Designing a minibinder against a sigma factor 70 region 4 protein

The surface the binder covers is mostly helical, a patch of aromatic and aliphatic side chains mixed with polar and charged ones. It belongs to an RNA polymerase sigma factor 70 region 4 type 2 domain-containing protein from Prolixibacteraceae. The binder, 66 residues long, lies against it with its second and third helices.

Target sequence: MKIVKEIGFDEAGLWRKFKSGSQDALGIIFQHYFRELYYYGLKIIPVSDIVKDVIQEMFVQLWGRRATLGIVKNIKAYLLVTLRRELIRTLKNAKSELLDEGMKINGFIISTEDFIIESEDRVEFNEKLAASIQSLTARQREVIFLRFYNNLDFPELAEVLGMNVQSVRNLLFRSLEKIREGLRGLGLHKTDNLEIILFHLFSKNHKIL

Starting binder: MNVEEVKKIIDESNPKSYDEGFKLFKELFSKLDEDLKKAGDPELARKEKKEFFKLFAELFRELEAR

Here is the predicted structure of the unmutated complex.
Amino acid sequence: MKIVKEIGFDEAGLWRKFKSGSQDALGIIFQHYFRELYYYGLKIIPVSDIVKDVIQEMFVQLWGRRATLGIVKNIKAYLLVTLRRELIRTLKNAKSELLDEGMKINGFIISTEDFIIESEDRVEFNEKLAASIQSLTARQREVIFLRFYNNLDFPELAEVLGMNVQSVRNLLFRSLEKIREGLRGLGLHKTDNLEIILFHLFSKNHKIL
Amino acid sequence: MNVEEVKKIIDESNPKSYDEGFKLFKELFSKLDEDLKKAGDPELARKEKKEFFKLFAELFRELEAR
């Protein structure tokens, strides 16, 4: 369902309607962004029920406070900032129980399950790519996920990660360079198309869900 | 209206598309929100609205799987 996005989606207009009490706008925002928020949240806390609960509570709070919220030009980035903060707070409150179960908290684990499977010919490539991404730091994996799964631009990445734009550019550049290094010598495509490959591999999970 | 009634209406309506799901979302949330305002119990309102969002997240996920 892509009712609004492909025909000139007006996020600022949608947000203004939401602030004014439009239940229609609330429904559109919730349906449109829930899946992206959910899969991003699982990278911070890999427990489905906890992530769903935090997202649902976030929307309750946003609706209740809608009249007092500021002007938002980018709804996706705003929601991701809010979700990231709430999940980190949830983690601090429950971390002993989560750590006792051996969970990788805020580890941003990316695996072949995060990629589209186009054919059996691509399974080996996807496994090598996932392994290369897994060699990154958690912060590097986060910027890769936000950039290529959540499709954030540099100002939006900076907002979500709490970094200045130049630092985000450098973080992303170094992350891509490490991935390219991990793919060398595998008989794979020239790495100058890596960004296109990453956008493609993540995009169907984002758009289909 | 309460969330148990919302679930019954979703089950009886059996929406087959996102557009049908959206129509139910809008109609049921409006009524739930109004009734919870009249009840004047902020904790009840919070809990009921969380359950509302849970039900519709599941509905939209099921519609995607088709």
């Amino acid at each position: 369902m892509k009712i609004v996005k492909e025909i000139g989606f007006d996020e600022a207009g949608l947000w203004r309607k939401f602030k004014s009490g439009s239940q229609d706008a609330l429904g559109i925002i919730f349906q449109h962004y829930f899946r992206e928020l959910y899969y991003y949240g699982l990278k911070i806390i890999p427990v489905s029920d906890i992530v769903k609960d935090v997202i649902q509570e976030m929307f309750v709070q946003l609706w209740g406070r809608r009249a007092t919220l500021g002007i938002v030009k980018n709804i996706k980035a705003y929601l991701l900032v809010t979700l990231r903060r709430e999940l980190i707070r949830t983690l601090k409150n429950a971390k002993s129980e989560l750590l006792d179960e051996g969970m990788k908290i805020n580890g941003f684990i990316i695996s072949t399950e995060d990629f589209i499977i186009e054919s059996e010919d691509r399974v080996e490539f996807n496994e090598k790519l996932a392994a290369s991404i897994q060699s990154l730091t958690a912060r590097q994996r986060e910027v890769i996920f936000l950039r290529f799964y959540n499709n954030l631009d540099f100002p939006e990445l900076a907002e979500v990660l709490g970094m200045n734009v130049q630092s985000v550019r450098n973080l992303l550049f170094r992350s891509l360079e490490k991935i390219r290094e991990g793919l060398r010598g595998l008989g794979l495509h020239k790495t100058d198309n890596l960004e296109i490959i990453l956008f493609h591999l993540f995009s169907k999970n984002h758009k289909i869900l | 209206m309460n969330v148990e009634e919302v679930k019954k209406i979703i089950d009886e309506s059996n929406p087959k598309s996102y557009d049908e799901g959206f129509k139910l979302f809008k109609e049921l949330f409006s009524k739930l929100d109004e009734d919870l305002k009249k009840a004047g119990d902020p904790e009840l309102a919070r809990k009921e609205k969380k359950e509302f969002f849970k039900l519709f997240a599941e509905l939209f996920r099921e519609l995607e799987a088709r």

Every structure here is predicted, and every binding outcome is computed from those structures rather than measured. Each step makes one mutation in the binder and compares the result with the best design so far.

1. Would D33E make a stronger or a weaker binder than the starting design? Prediction: much weaker. Asp33, on the binder's second helix, rests against the target's Trp63 and forms a hydrogen bond with it. With glutamate there, the binder cannot be placed reliably on the target. The charge is unchanged, so the likely trouble is the extra methylene, which may carry the carboxylate past its partner. Asp33 stays.

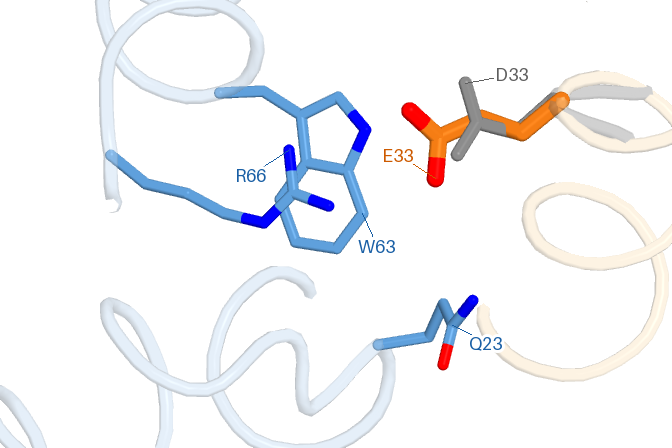
D33E laid onto the earlier design's pose, with the old side chain in gray, the new one in orange and the target's Gln23, Trp63 and Arg66 in blue. Each close-up shows one of several predicted models, with close polar atoms joined by dashes; a bond that most other predictions lack is treated as absent in the text.

2. What should we expect from A57S? Prediction: binding comparable to the best design so far. Ala57, on the binder's third helix, sits against the target's Phe30 and Phe34, and serine touches the same rings. Elsewhere, the binder's Ser30 loses contact with the target's Gln23. A small hydroxyl seems tolerable beside these aromatics but brings no advantage, so alanine is kept.

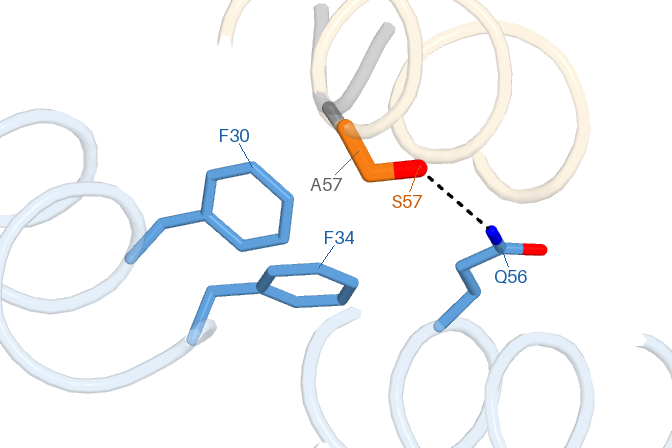
A57S beside the target's Phe30, Phe34 and Gln56.

3. If we introduce K26A, does binding go down? Prediction: yes, it drops sharply. Lys26, on the binder's second helix, lies against the target's Asp24, whereas the alanine variant has no dependable bound arrangement. A long, positive side chain plausibly suits this acidic neighbor, though the mutation removes reach and charge together and cannot tell us which matters more. Lysine remains.

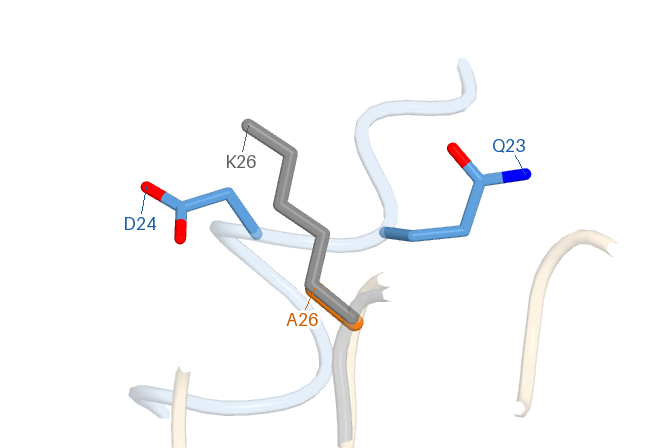
K26A superimposed on the earlier design's pose, near the target's Gln23 and Asp24.

4. Would you call the E64I variant stronger or weaker? Prediction: far weaker. On the binder's third helix, Glu64 forms a salt bridge with the target's Arg35 and also touches its Leu209. With isoleucine, the modelled complex becomes uncertain. A branched hydrocarbon can neither pair with a charge nor accept a hydrogen bond, which suggests that this position needs a polar group. Glu64 is retained.

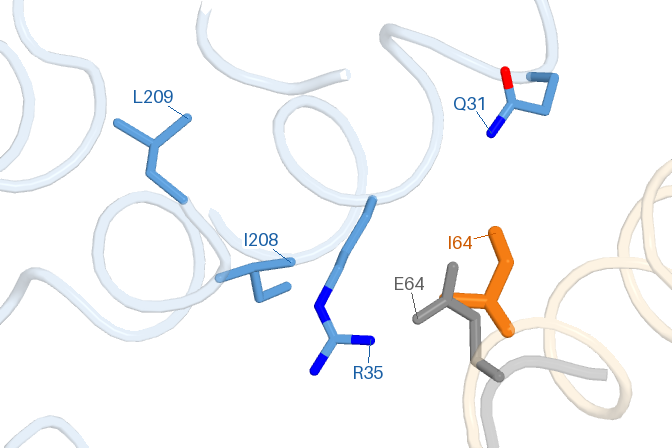
E64I with the target's Gln31, Arg35, Ile208 and Leu209.

5. How is K54R likely to compare with the best design so far? Prediction: improved binding. Lys54, on the binder's third helix, only grazes the target's Gln56, while arginine settles against it. Both are positive, so the gain probably comes from shape: arginine reaches farther and ends in a broad, flat group that can lie along a glutamine. K54R is carried forward.

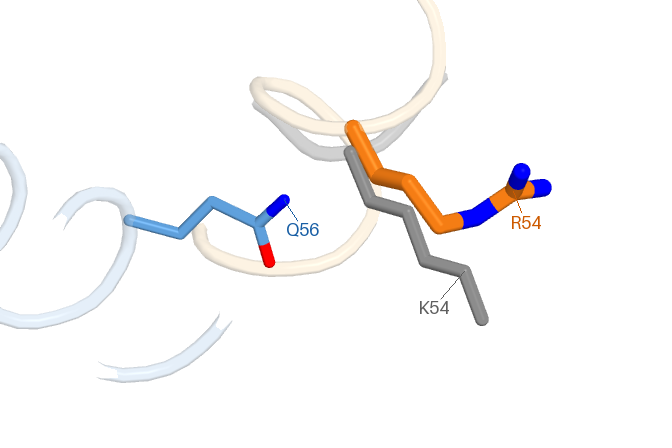
K54R next to the target's Gln56.

6. Does binding fall if we now make Y18I? Prediction: no, it rises a great deal. Tyr18, on the binder's second helix, presses on the target's Gln31, which isoleucine hardly reaches. Meanwhile, the binder's Glu64 gains a hydrogen bond to that same glutamine. One reading is that removing the bulky ring frees Gln31 for a better partner. Y18I joins K54R in the best design so far.

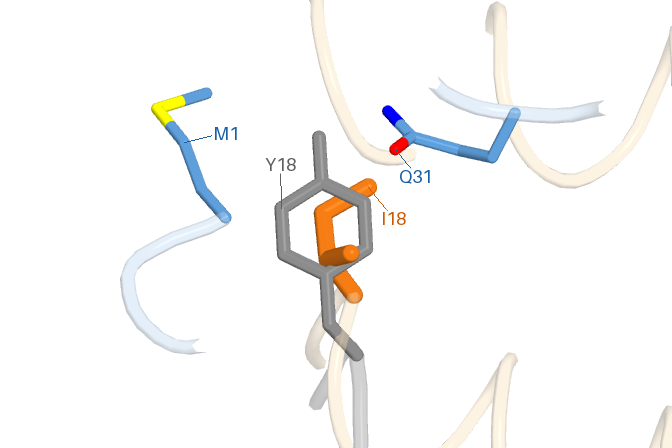
Y18I with the target's Met1 and Gln31.

7. Is the binder stronger or weaker with F60S? Prediction: much weaker. Phe60, on the binder's third helix, lies against the target's Phe30 and Gln31. Serine loses the first and only brushes the second. The large ring presumably buries nonpolar surface that a short, polar side chain leaves exposed. Phe60 stays.

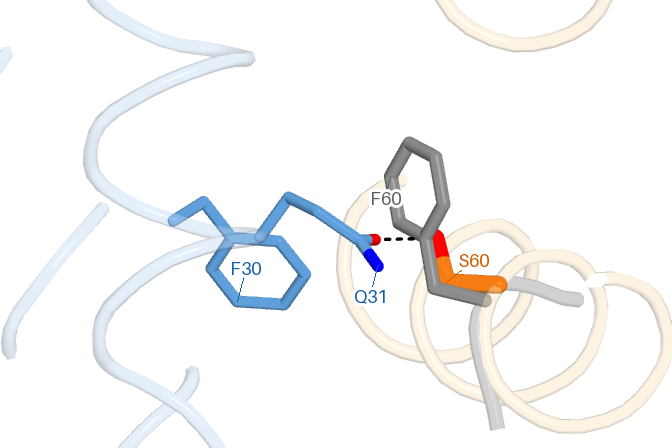
F60S beside the target's Phe30 and Gln31.

8. What outcome would you expect for R54V? Prediction: severely impaired binding. The binder's Arg54 rests on the target's Gln56, and with valine no convincing docked position emerges. Lysine serves here and arginine does better, so the position appears to call for length, positive charge or both. Valine has neither and is also a poorer helix former. Arginine is kept.

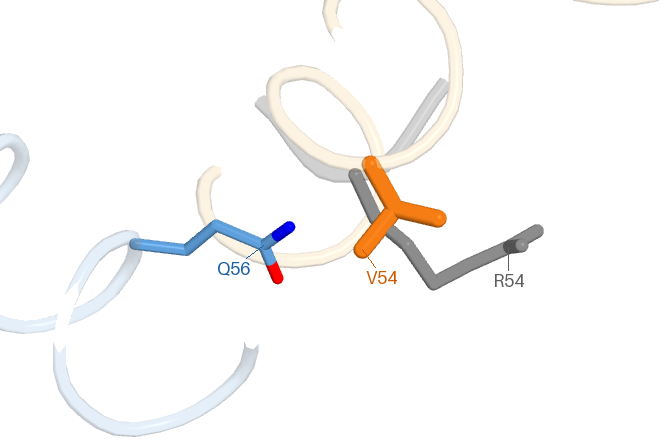
R54V next to the target's Gln56.

9. If we put in K50H, does binding go down? Prediction: yes, it drops. Lys50, on the binder's third helix, forms salt bridges with the target's Asp53 and Glu57 and also touches its Gln56 and Val60. Histidine contacts Asp53 and hydrogen-bonds to Gln56 and Glu57, but gives up the salt bridges and Val60. Elsewhere, the binder's Phe22 picks up the target's Ile3. A mostly neutral ring apparently cannot replace a positive charge beside these acids, and Lys50 remains.

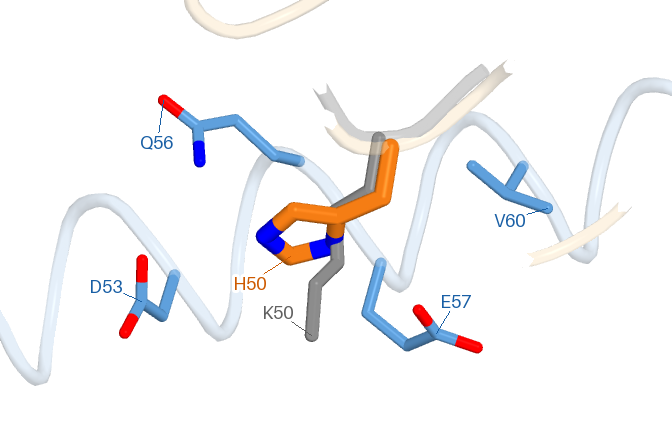
K50H among the target's Asp53, Gln56, Glu57 and Val60.

10. Would F22L strengthen or weaken binding? Prediction: strengthen it. On the binder's second helix, Phe22 and its replacement both sit against the target's Gly27, Ile28 and Gln31. The binder's Ile18 now closes onto Gln31, while its Lys26 loses a salt bridge that it makes with the target's Asp24 in the preceding design. The smaller leucine may let the helix seat more comfortably, although the contacts do not clearly explain the gain. F22L is carried forward.

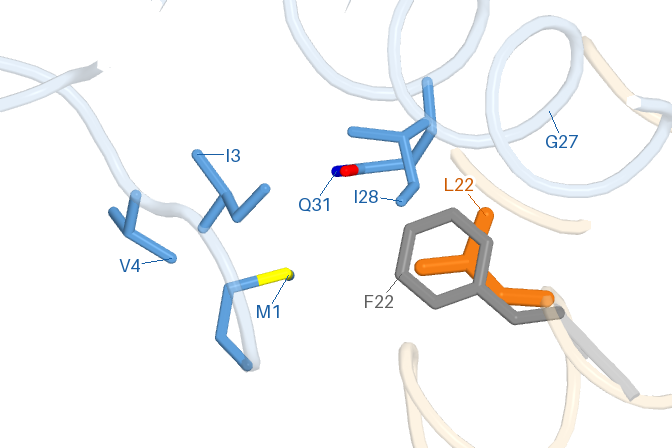
F22L with target residues including Ile3, Gly27, Ile28 and Gln31.

11. Where should A57M stand relative to the best design so far? Prediction: about level. Methionine keeps alanine's contacts with the target's Phe30 and Phe34 and extends to its Lys52 and Ile55. The binder's Phe60 and Glu64 also come to touch Phe34. Since alanine, serine and methionine all fare alike, the position seems permissive, and extra contact need not mean a better design. Ala57 stays.

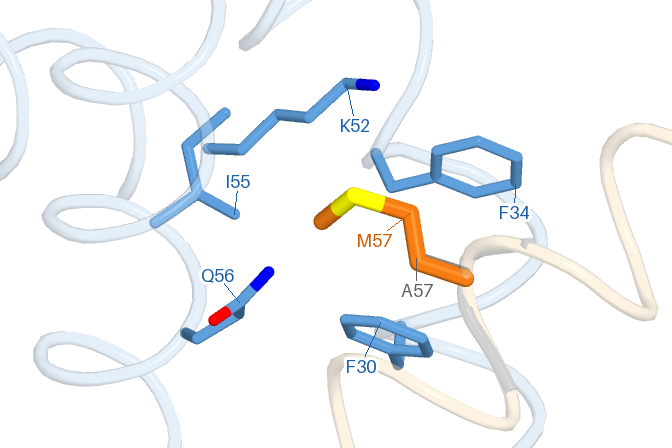
A57M among the target's Phe30, Phe34, Lys52, Ile55 and Gln56.

12. Does S30G lower binding? Prediction: no, it holds steady. Ser30, on the binder's second helix, touches the target's Gln23, and glycine all but loses that contact. Elsewhere, the binder's Lys50 gains contact with the target's Val60. The serine side chain probably contributes little, but glycine offers no improvement and is not adopted.

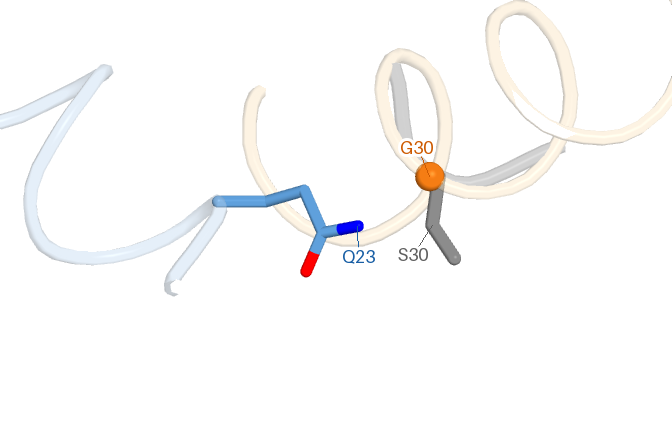
S30G beside the target's Gln23.

13. With F25A, do we have a stronger or a weaker binder? Prediction: a far weaker one. Phe25, on the binder's second helix, covers the target's Leu26 and Gly27, and the alanine variant cannot be docked with confidence. Having no side chain, glycine leaves a shallow space where a ring can lie, and a methyl group is probably too small to fill it. Phe25 is kept.

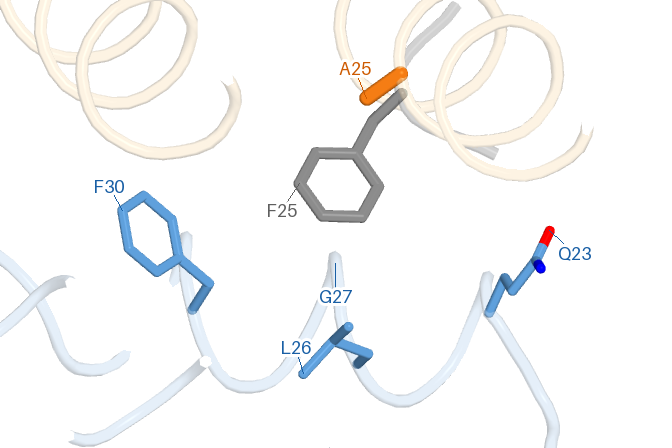
F25A with the target's Gln23, Leu26, Gly27 and Phe30.

14. What is the likely effect of F53S? Prediction: greatly impaired binding. From the binder's third helix, Phe53 nestles among the target's Leu26, Phe30, Gln56, Phe59 and Val60. With serine, there is no trustworthy placement of the binder. A small hydroxyl side chain would leave this largely hydrophobic pocket unfilled, which probably accounts for the loss. Phenylalanine remains.

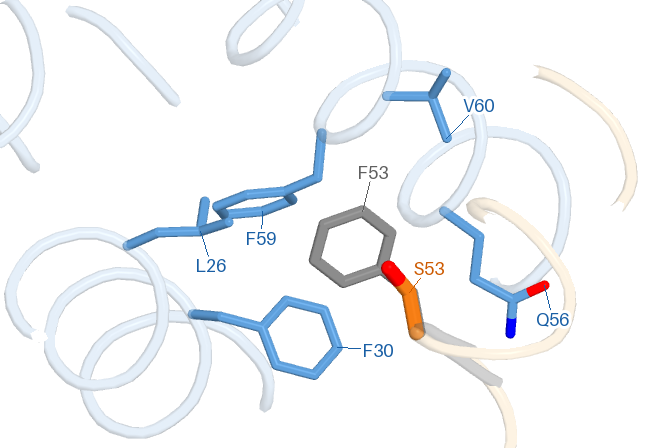
F53S laid onto the earlier design's pose, among the target's Leu26, Phe30, Gln56, Phe59 and Val60.

15. And if we introduce F53Y, does binding go down? Prediction: yes, steeply. Tyrosine keeps the ring that meets the target's Leu26, Phe30, Phe59 and Val60, yet this variant also lacks a reliable bound structure. Its hydroxyl may crowd the pocket or be buried without a partner. Together with the serine result, this suggests that the site needs a close, nonpolar fit. Phe53 stays.

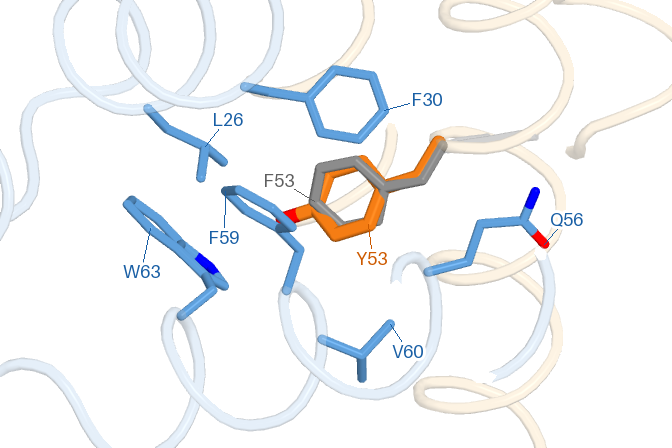
F53Y superimposed on the earlier design's pose, with target residues including Leu26, Phe30, Phe59, Val60 and Trp63.

16. Would S30K give stronger or weaker binding? Prediction: neither, it is comparable to before. Lysine touches the target's Gln23 as serine does, and the binder's Lys50 again gains the target's Val60. With glycine, serine and lysine performing similarly, neither size nor positive charge seems to count for much here. The binder keeps Ser30.

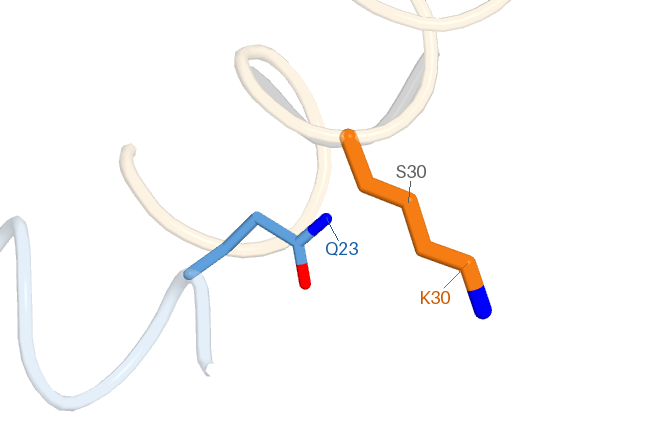
S30K beside the target's Gln23.

17. How should D19E fare against the best design so far? Prediction: much the same. Asp19, on the binder's second helix, only skims the target's Met1, and glutamate makes no consistent contact with the target. The same exchange is very costly at the binder's Asp33, but here there is apparently no precise interaction to disturb. Asp19 is retained.

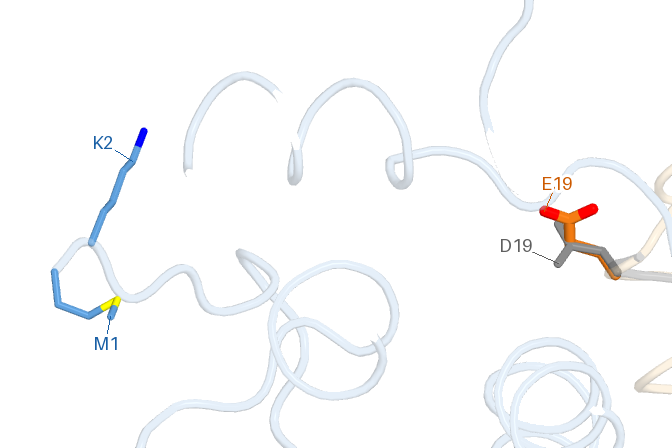
D19E near the target's Met1 and Lys2.

18. If we make K50G, does binding decline? Prediction: yes, it falls. The binder's Lys50 pairs with the target's Asp53 and Glu57, whereas glycine makes only glancing contact with the target's Gln56 and Val60. The binder's Arg54 leaves Gln56 and forms a salt bridge with Asp53, perhaps in partial compensation. As with histidine, the missing charge is a likely cause, and glycine may also loosen the helix. Lys50 stays.

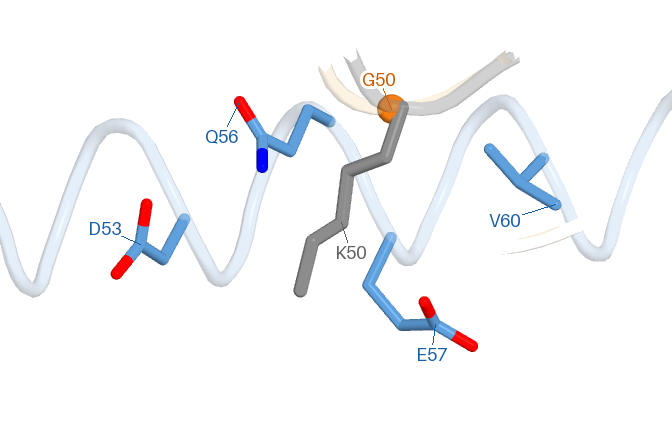
K50G among the target's Asp53, Gln56, Glu57 and Val60.

The best design overall is Y18I/F22L/K54R. It is predicted to bind far better than the starting design, and its interface is modelled with confidence.

Final binder: MNVEEVKKIIDESNPKSIDEGLKLFKELFSKLDEDLKKAGDPELARKEKKEFFRLFAELFRELEAR

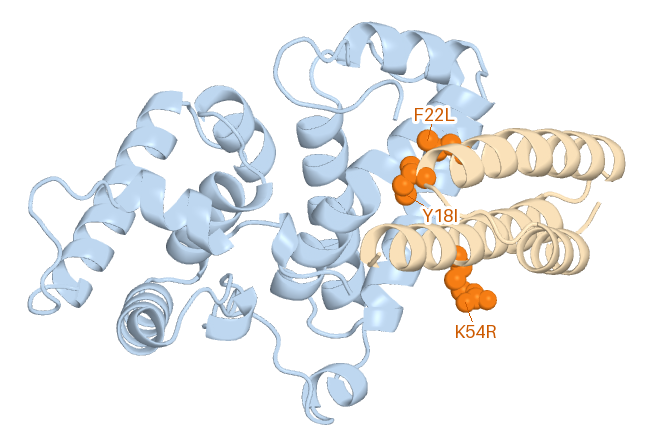
The whole final complex, with the target in pale blue, the binder in pale orange and the side chains changed by Y18I/F22L/K54R as orange spheres.

So what does this target want from a binder? The predictions favor a hydrophobic core of binder phenylalanines: Phe53 in the pocket lined by the target's Leu26, Phe30, Phe59 and Val60, Phe25 over its Leu26 and Gly27, and Phe60 against its Phe30 and Gln31. At binder positions 18 and 22, also near Gln31, they prefer isoleucine and leucine to the larger aromatic rings.

Around that core, they favor well-matched polar side chains on the binder: a short acid at 33 for the target's Trp63, lysine at 26 beside its Asp24, a positive charge at 50 for its Asp53 and Glu57, arginine at 54 along its Gln56, and glutamate at 64, which in the final design hydrogen-bonds to its Gln31. Binder positions 19, 30 and 57 tolerate the substitutions tried. The changes to avoid, by these predictions, are cutting the core rings down to small side chains, adding a hydroxyl to Phe53, lengthening Asp33, and replacing the charged residues at 26, 50, 54 or 64 with neutral ones.